Side-chain edits in a minibinder against a BrnT family toxin

The surface covered by the binder ran across the strands of a BrnT family toxin from Eubacteriales and onto the adjoining loops and helices, mixing hydrophobic side chains with basic and acidic patches. All structures and binding effects described here, however plausible, were computed rather than measured.

Target sequence: MLFEWDDNKEKINIVKHGIDFSTAAHVFQDENRIEFFDEVHSEYEDRYITIGQINGIAIIVMVVYTERENAIRIISARKATNQERRMYYDCP

Starting binder sequence: QPYPPGPFTDDPDDYGPDPQAQPQPNLTPEQQRRRAERRARARARGSRLYAAFLAWWRRRRAQ

The 63-residue binder began with a long loop, followed by a helix. In the loop, Phe8 and Tyr15 lay on the target's strands, while Asp11, Asp13, Asp14 and Asp18 paired with basic residues. In the helix, Arg38, Arg39 and Arg43 paired with acidic ones. Each round edited the best design so far, called the incumbent.

Round 1 introduced G6S and A42V into the binder; predicted affinity increased relative to the starting design. In the helix, Ala42 had rested on the target's Phe37 and Tyr48, and valine reached Glu35 and Phe36 as well, plausibly filling spare room with its branched side chain. In the loop, Ser6 grazed the target's Gln83, whereas glycine had no lasting partner. Both edits were kept, their separate contributions unknown.

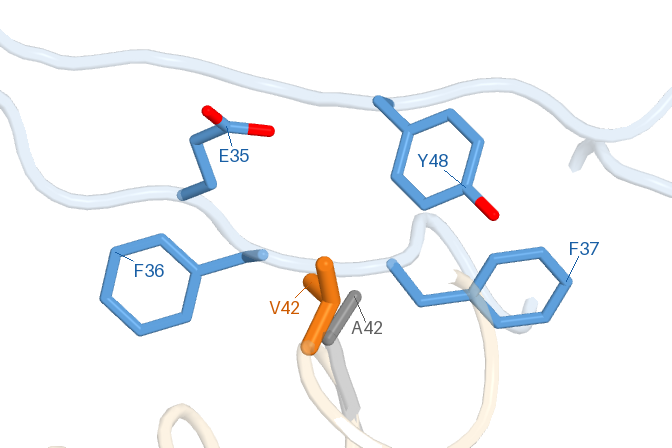
A42V, with the old side chain in gray, the new one in orange, and target residues Glu35, Phe36, Phe37 and Tyr48 in blue. These views use one predicted model apiece and draw its polar contacts as dashes; the discussion ignores those that don't recur across predictions.

In round 2, the loop edits P7L and Q22L raised predicted binding. Leu7 lay against the target's Met87, as proline had, and Leu22 stayed on the target's Arg68 but lacked the earlier backbone hydrogen bond to Glu45. The binder's Pro2 and Tyr3 also settled onto target residues Phe36, Phe37 and Glu39, an extension of the interface that may explain the gain. The pair was carried forward.

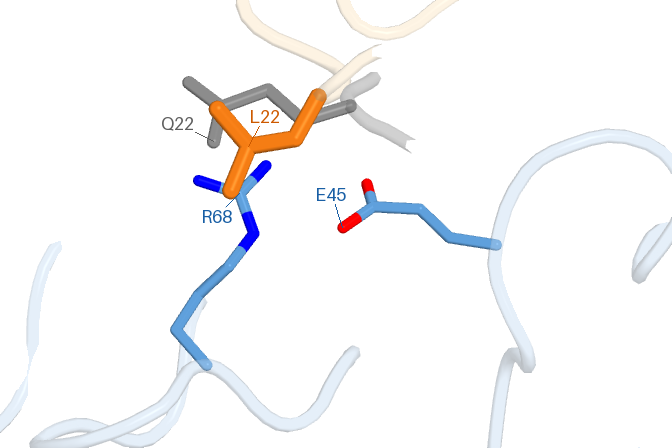
Q22L beside the target's Glu45 and Arg68.

The Y15Q and G16Y variant of round 3 showed essentially unchanged predicted binding. Gln15 gave up the contacts that tyrosine had made with the target's His41 and Val64. Next along the loop, Tyr16 leaned on the target's His41 and Arg47, replacing glycine's backbone hydrogen bond to Arg47. The new ring may have compensated for the one removed. The incumbent was retained.

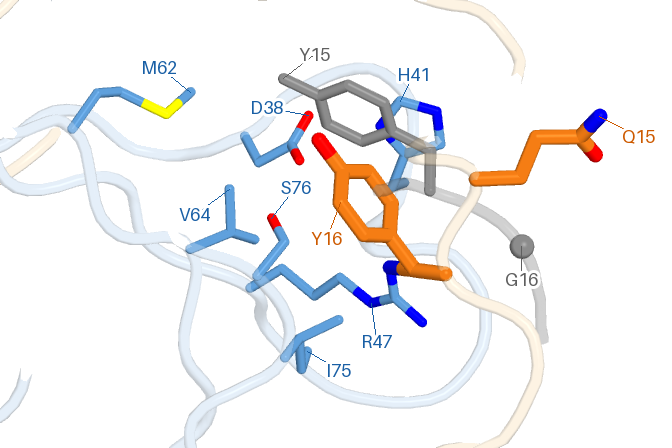
Y15Q and G16Y among target residues including His41, Arg47, Met62 and Val64.

Round 4 placed D10G in the binder; computed affinity roughly matched the incumbent's. Neither aspartate nor glycine held a stable target contact at this loop position, so the side chain appeared dispensable. The binder's Asp13 lost its salt bridge to the target's Lys16 without evident net cost. The edit was not adopted.

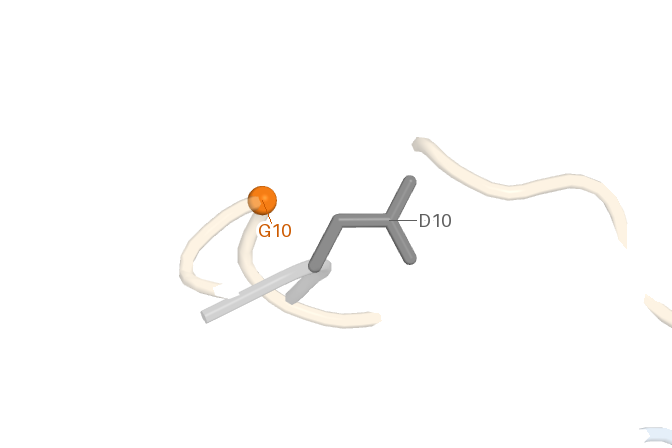
D10G, with no target residue close enough to be drawn.

In round 5, R38K kept modelled binding about steady. On the helix, Arg38 had formed salt bridges with the target's Glu35 and Glu67, a hydrogen bond with Tyr65 and a contact with Tyr48. Lysine preserved all but the Glu35 bridge, suggesting that one acidic partner sufficed. The incumbent stood.

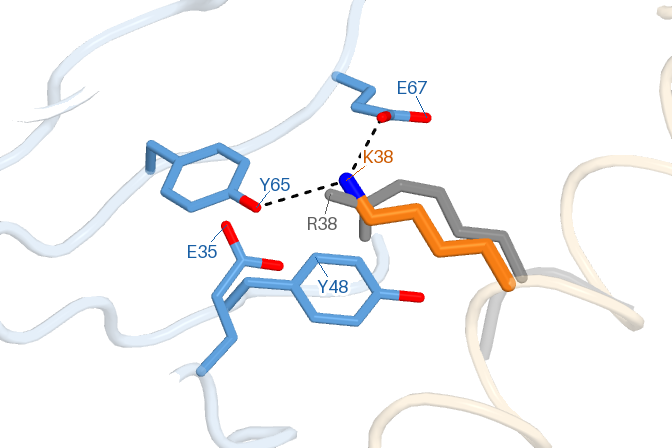
R38K with the target's Glu35, Tyr48, Tyr65 and Glu67.

The A21H and V42N variant of round 6 showed greatly reduced predicted binding and was discarded. Ala21, in the loop, had only brushed the target's Glu45 and Arg68, while Val42 sat in a largely aromatic patch. The variant could not be placed reliably on the target. Burying a polar amide among those rings could have been costly, although the histidine may also have contributed.

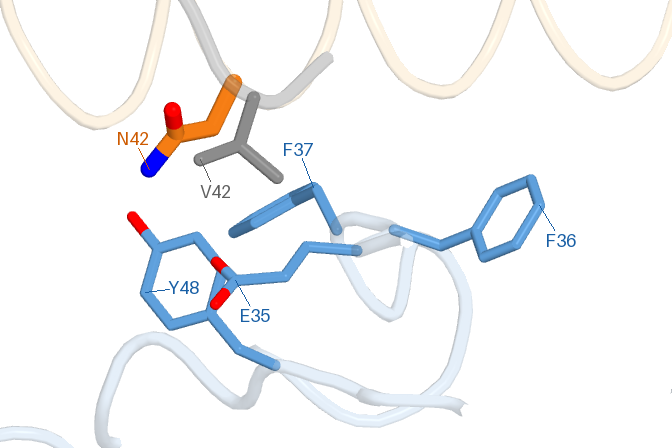
V42N laid onto the earlier design's pose, with the target's Glu35, Phe36, Phe37 and Tyr48.

Round 7 made the edit T9G; predicted affinity rose above the incumbent's. Thr9 had made only glancing contact with the target's Arg78, and glycine made none that persisted. The neighbouring binder residue Phe8, however, gained contact with the target's Ile51 and a backbone hydrogen bond to Arg78. Glycine's conformational freedom may have let the loop seat more closely. The edit was kept.

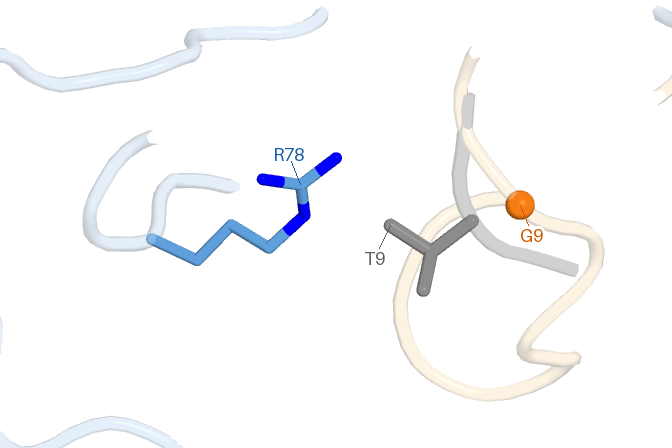
T9G near the target's Arg78.

In round 8, the helix edits R38K and W56E strengthened modelled binding. Lys38 again kept arginine's contacts except the bridge to the target's Glu35. Trp56 had lain against the target's Arg86, whereas Glu56 merely skimmed Asp90. Because R38K alone had been neutral in an earlier background, W56E was the likelier cause, though its contacts did not explain the gain. Both edits entered the incumbent.

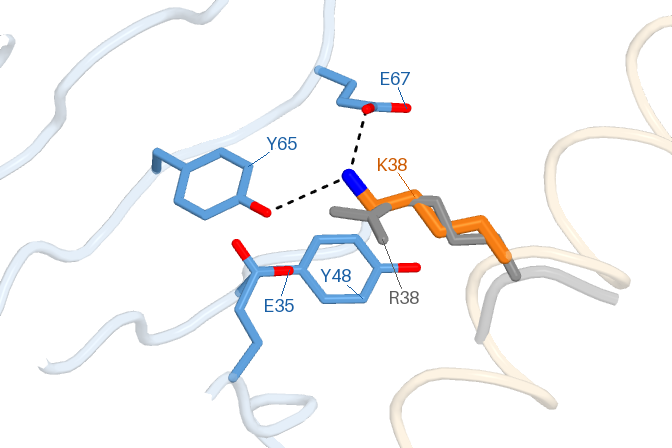
R38K alongside target residues Glu35, Tyr48, Tyr65 and Glu67.

The R39Y and R43F variant of round 9 showed far weaker predicted binding. Both helix arginines had rested on the target's Phe37, forming salt bridges with its Asp46 and Glu39, respectively. No dependable bound arrangement emerged for the variant. Uncharged rings presumably served this acidic patch poorly, but the two effects could not be separated. Neither edit was kept.

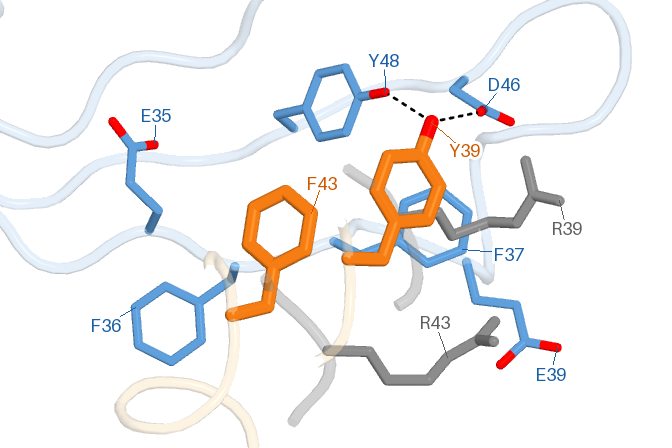
R39Y and R43F with target residues including Phe37, Glu39, Asp46 and Tyr48.

Round 10 introduced F53L into the helix; computed affinity increased over the incumbent's. Phenylalanine had contacted the target's Gln83, Arg86 and Met87, and leucine lay on Met87 and Asp90. In the binder's loop, Pro5, Phe8 and Gly9 gained contacts with target residues Val40, Met87 and Glu84, respectively. The smaller hydrophobic side chain may have let helix and loop fit together better around the target's Met87. The edit was carried forward.

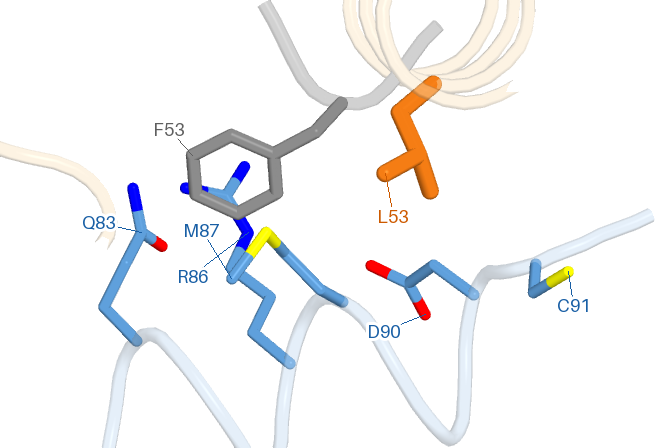
F53L with the target's Gln83, Arg86, Met87, Asp90 and Cys91.

In round 11, D14N and R39Y sharply lowered predicted binding and were rejected. In the loop, Asp14 had formed a salt bridge with the target's Arg78 and hydrogen bonds with His17 and Ser76, while the binder's Arg39 had paired with the target's Asp46. The variant's placement was too uncertain to assign contacts. Each edit removed a complementary charge, so either could have been responsible.

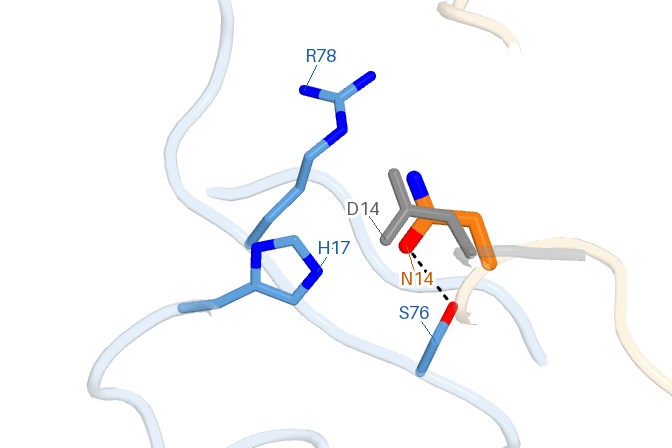
D14N with the target's His17, Ser76 and Arg78.

The Y15A variant of round 12 showed much poorer computed binding. Tyrosine had spanned the target's His41, Met62 and Val64, with a backbone hydrogen bond to Arg47. Of these, alanine kept only Val64, while adding a backbone hydrogen bond to the target's Lys9. Taken with round 3, this suggested that the loop needed a large side chain here or immediately alongside. Tyr15 was retained.

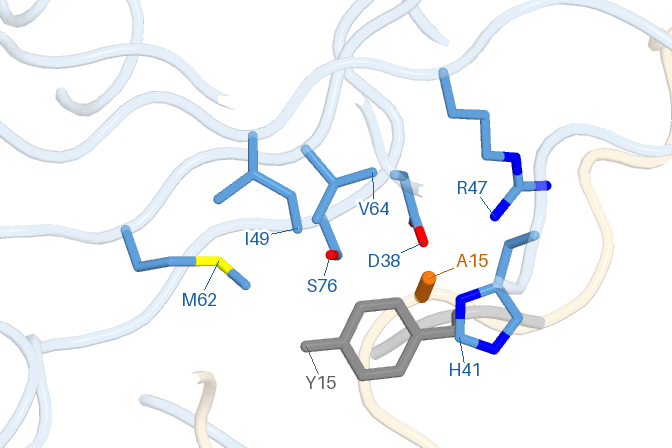
Y15A among target residues including His41, Arg47, Met62 and Val64.

Round 13 placed G16A in the loop; predicted affinity was about level with the incumbent's. Alanine made the same backbone hydrogen bond to the target's Arg47 as glycine, so the added methyl group seemed tolerated but brought no new contact. The edit was set aside.

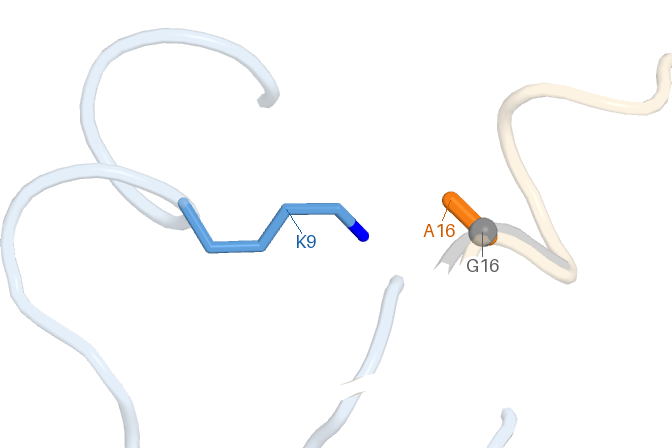
G16A near the target's Lys9.

In round 14, L22V left modelled binding nearly unchanged. The shorter valine lost leucine's contact with the target's Arg68 but kept the backbone hydrogen bond to Glu45, which was present again in the incumbent. Side-chain packing at this loop position apparently mattered little. Leu22 stayed.

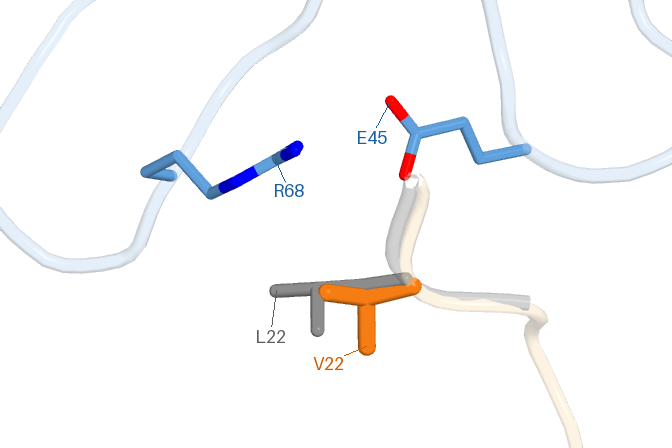
L22V beside the target's Glu45 and Arg68.

The D11E and R43A variant of round 15 showed a large drop in predicted binding. In the loop, Asp11 had formed a salt bridge with the target's Lys16, but the longer glutamate lay against His17 and Arg78 instead. In the helix, Ala43 lost arginine's bridge to the target's Glu39 and most of its contact with Phe37. The loss of two ion pairs was a likely cause, with their shares unresolved. The incumbent was unchanged.

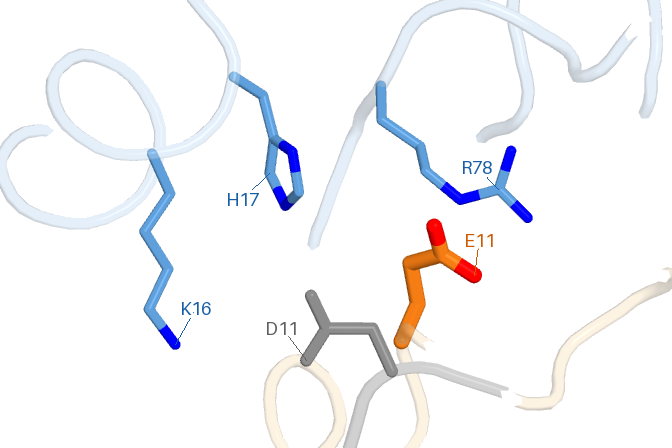
D11E with the target's Lys16, His17 and Arg78.

Round 16 made the edit P19N; computed affinity fell far below the incumbent's. Proline had rested on the target's Asp6, whereas asparagine contacted His41 and Tyr44 and hydrogen-bonded to the His41 backbone. The binder's Tyr3, Gly9 and Asp13 each lost a contact, though others formed. Proline's rigid ring may have held the loop in a more favorable shape, and it was retained.

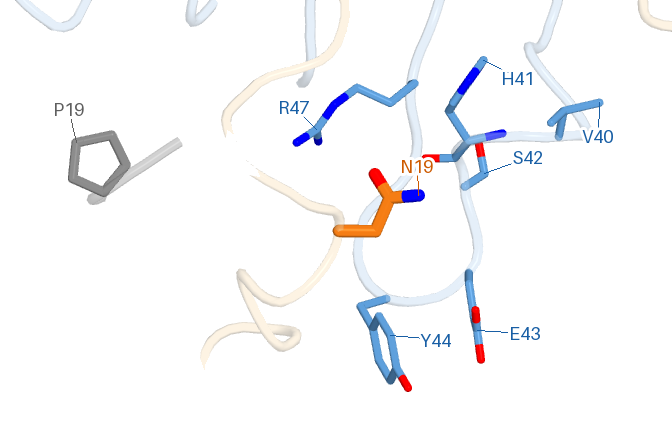
P19N, with the old binder laid onto the new pose, near target residues including His41, Tyr44 and Arg47.

In round 17, D14Y and K38R greatly weakened predicted binding. Tyr14 lay against the target's His17, Ser76 and Arg78 without aspartate's hydrogen bonds or salt bridge, while Arg38 regained the bridge to the target's Glu35. Since arginine and lysine had performed alike in round 5, the missing carboxylate was the more probable cause. Neither edit was adopted.

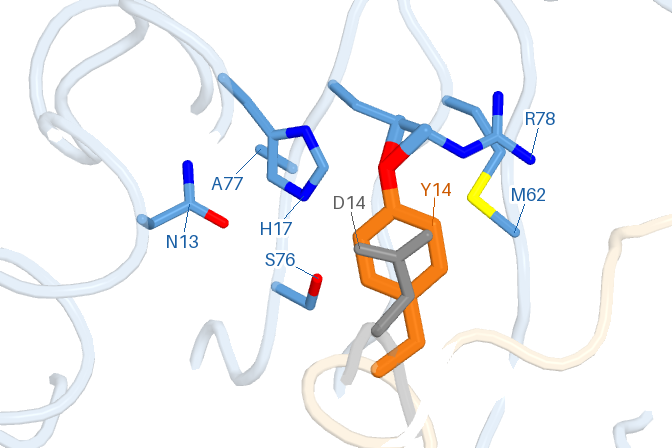
D14Y among target residues including His17, Ser76 and Arg78.

The V42Y and L49K variant of round 18 showed severely reduced modelled binding. On the helix, Val42 had fitted against the target's Glu35, Phe36, Phe37 and Tyr48, and Leu49 against the target's Ile34, Phe36 and Cys91. No trustworthy complex was obtained. Tyrosine may have been too bulky, lysine too polar for its hydrophobic site, or both. The edits were dropped.

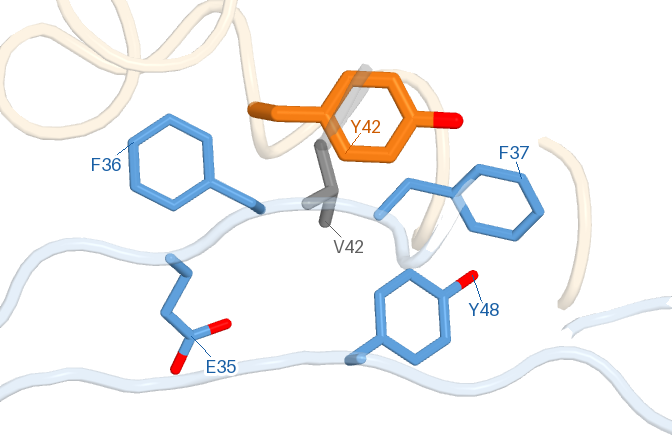
V42Y laid onto the earlier design's pose, with the target's Glu35, Phe36, Phe37 and Tyr48.

The best design overall was the incumbent from round 10, carrying G6S, P7L, T9G, Q22L, R38K, A42V, F53L and W56E. Its interface was modelled with confidence, and its predicted binding was far better than the starting design's.

Final binder sequence: QPYPPSLFGDDPDDYGPDPQALPQPNLTPEQQRRRAEKRARVRARGSRLYAALLAEWRRRRAQ

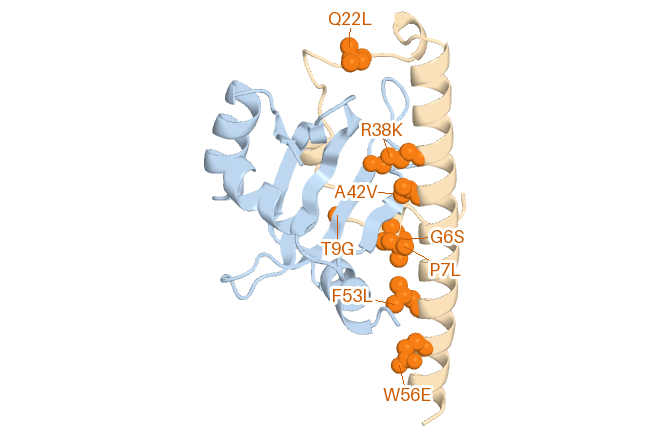
The final complex, with the target in pale blue, the binder in pale orange and the side chains that differ from the start as orange spheres.

In the binder's loop, the predictions favored aspartates at positions 11 and 14, facing the target's Lys16, His17 and Arg78, and a large aromatic side chain at 15, lying over the target's His41, Met62 and Val64. The binder's Phe8 also made extensive hydrophobic contact, though it was never edited. Loop shape appeared to matter, with glycine preferred at 9 and proline at 19, whereas positions 10, 16 and 22 tolerated the single edits tried.

In the binder's helix, the predictions favored lysine or arginine at 38 and arginines at 39 and 43, opposite the target's Glu67, Asp46 and Glu39, together with moderately sized hydrophobic residues: valine at 42 and leucine at 49 and 53. They disfavored cutting Tyr15 down to alanine or replacing Pro19 with asparagine. On the less certain evidence of paired edits, they also argued against disrupting the salt bridges at binder positions 11, 14, 39 and 43, placing a polar or bulky residue at 42, or introducing a charge at 49.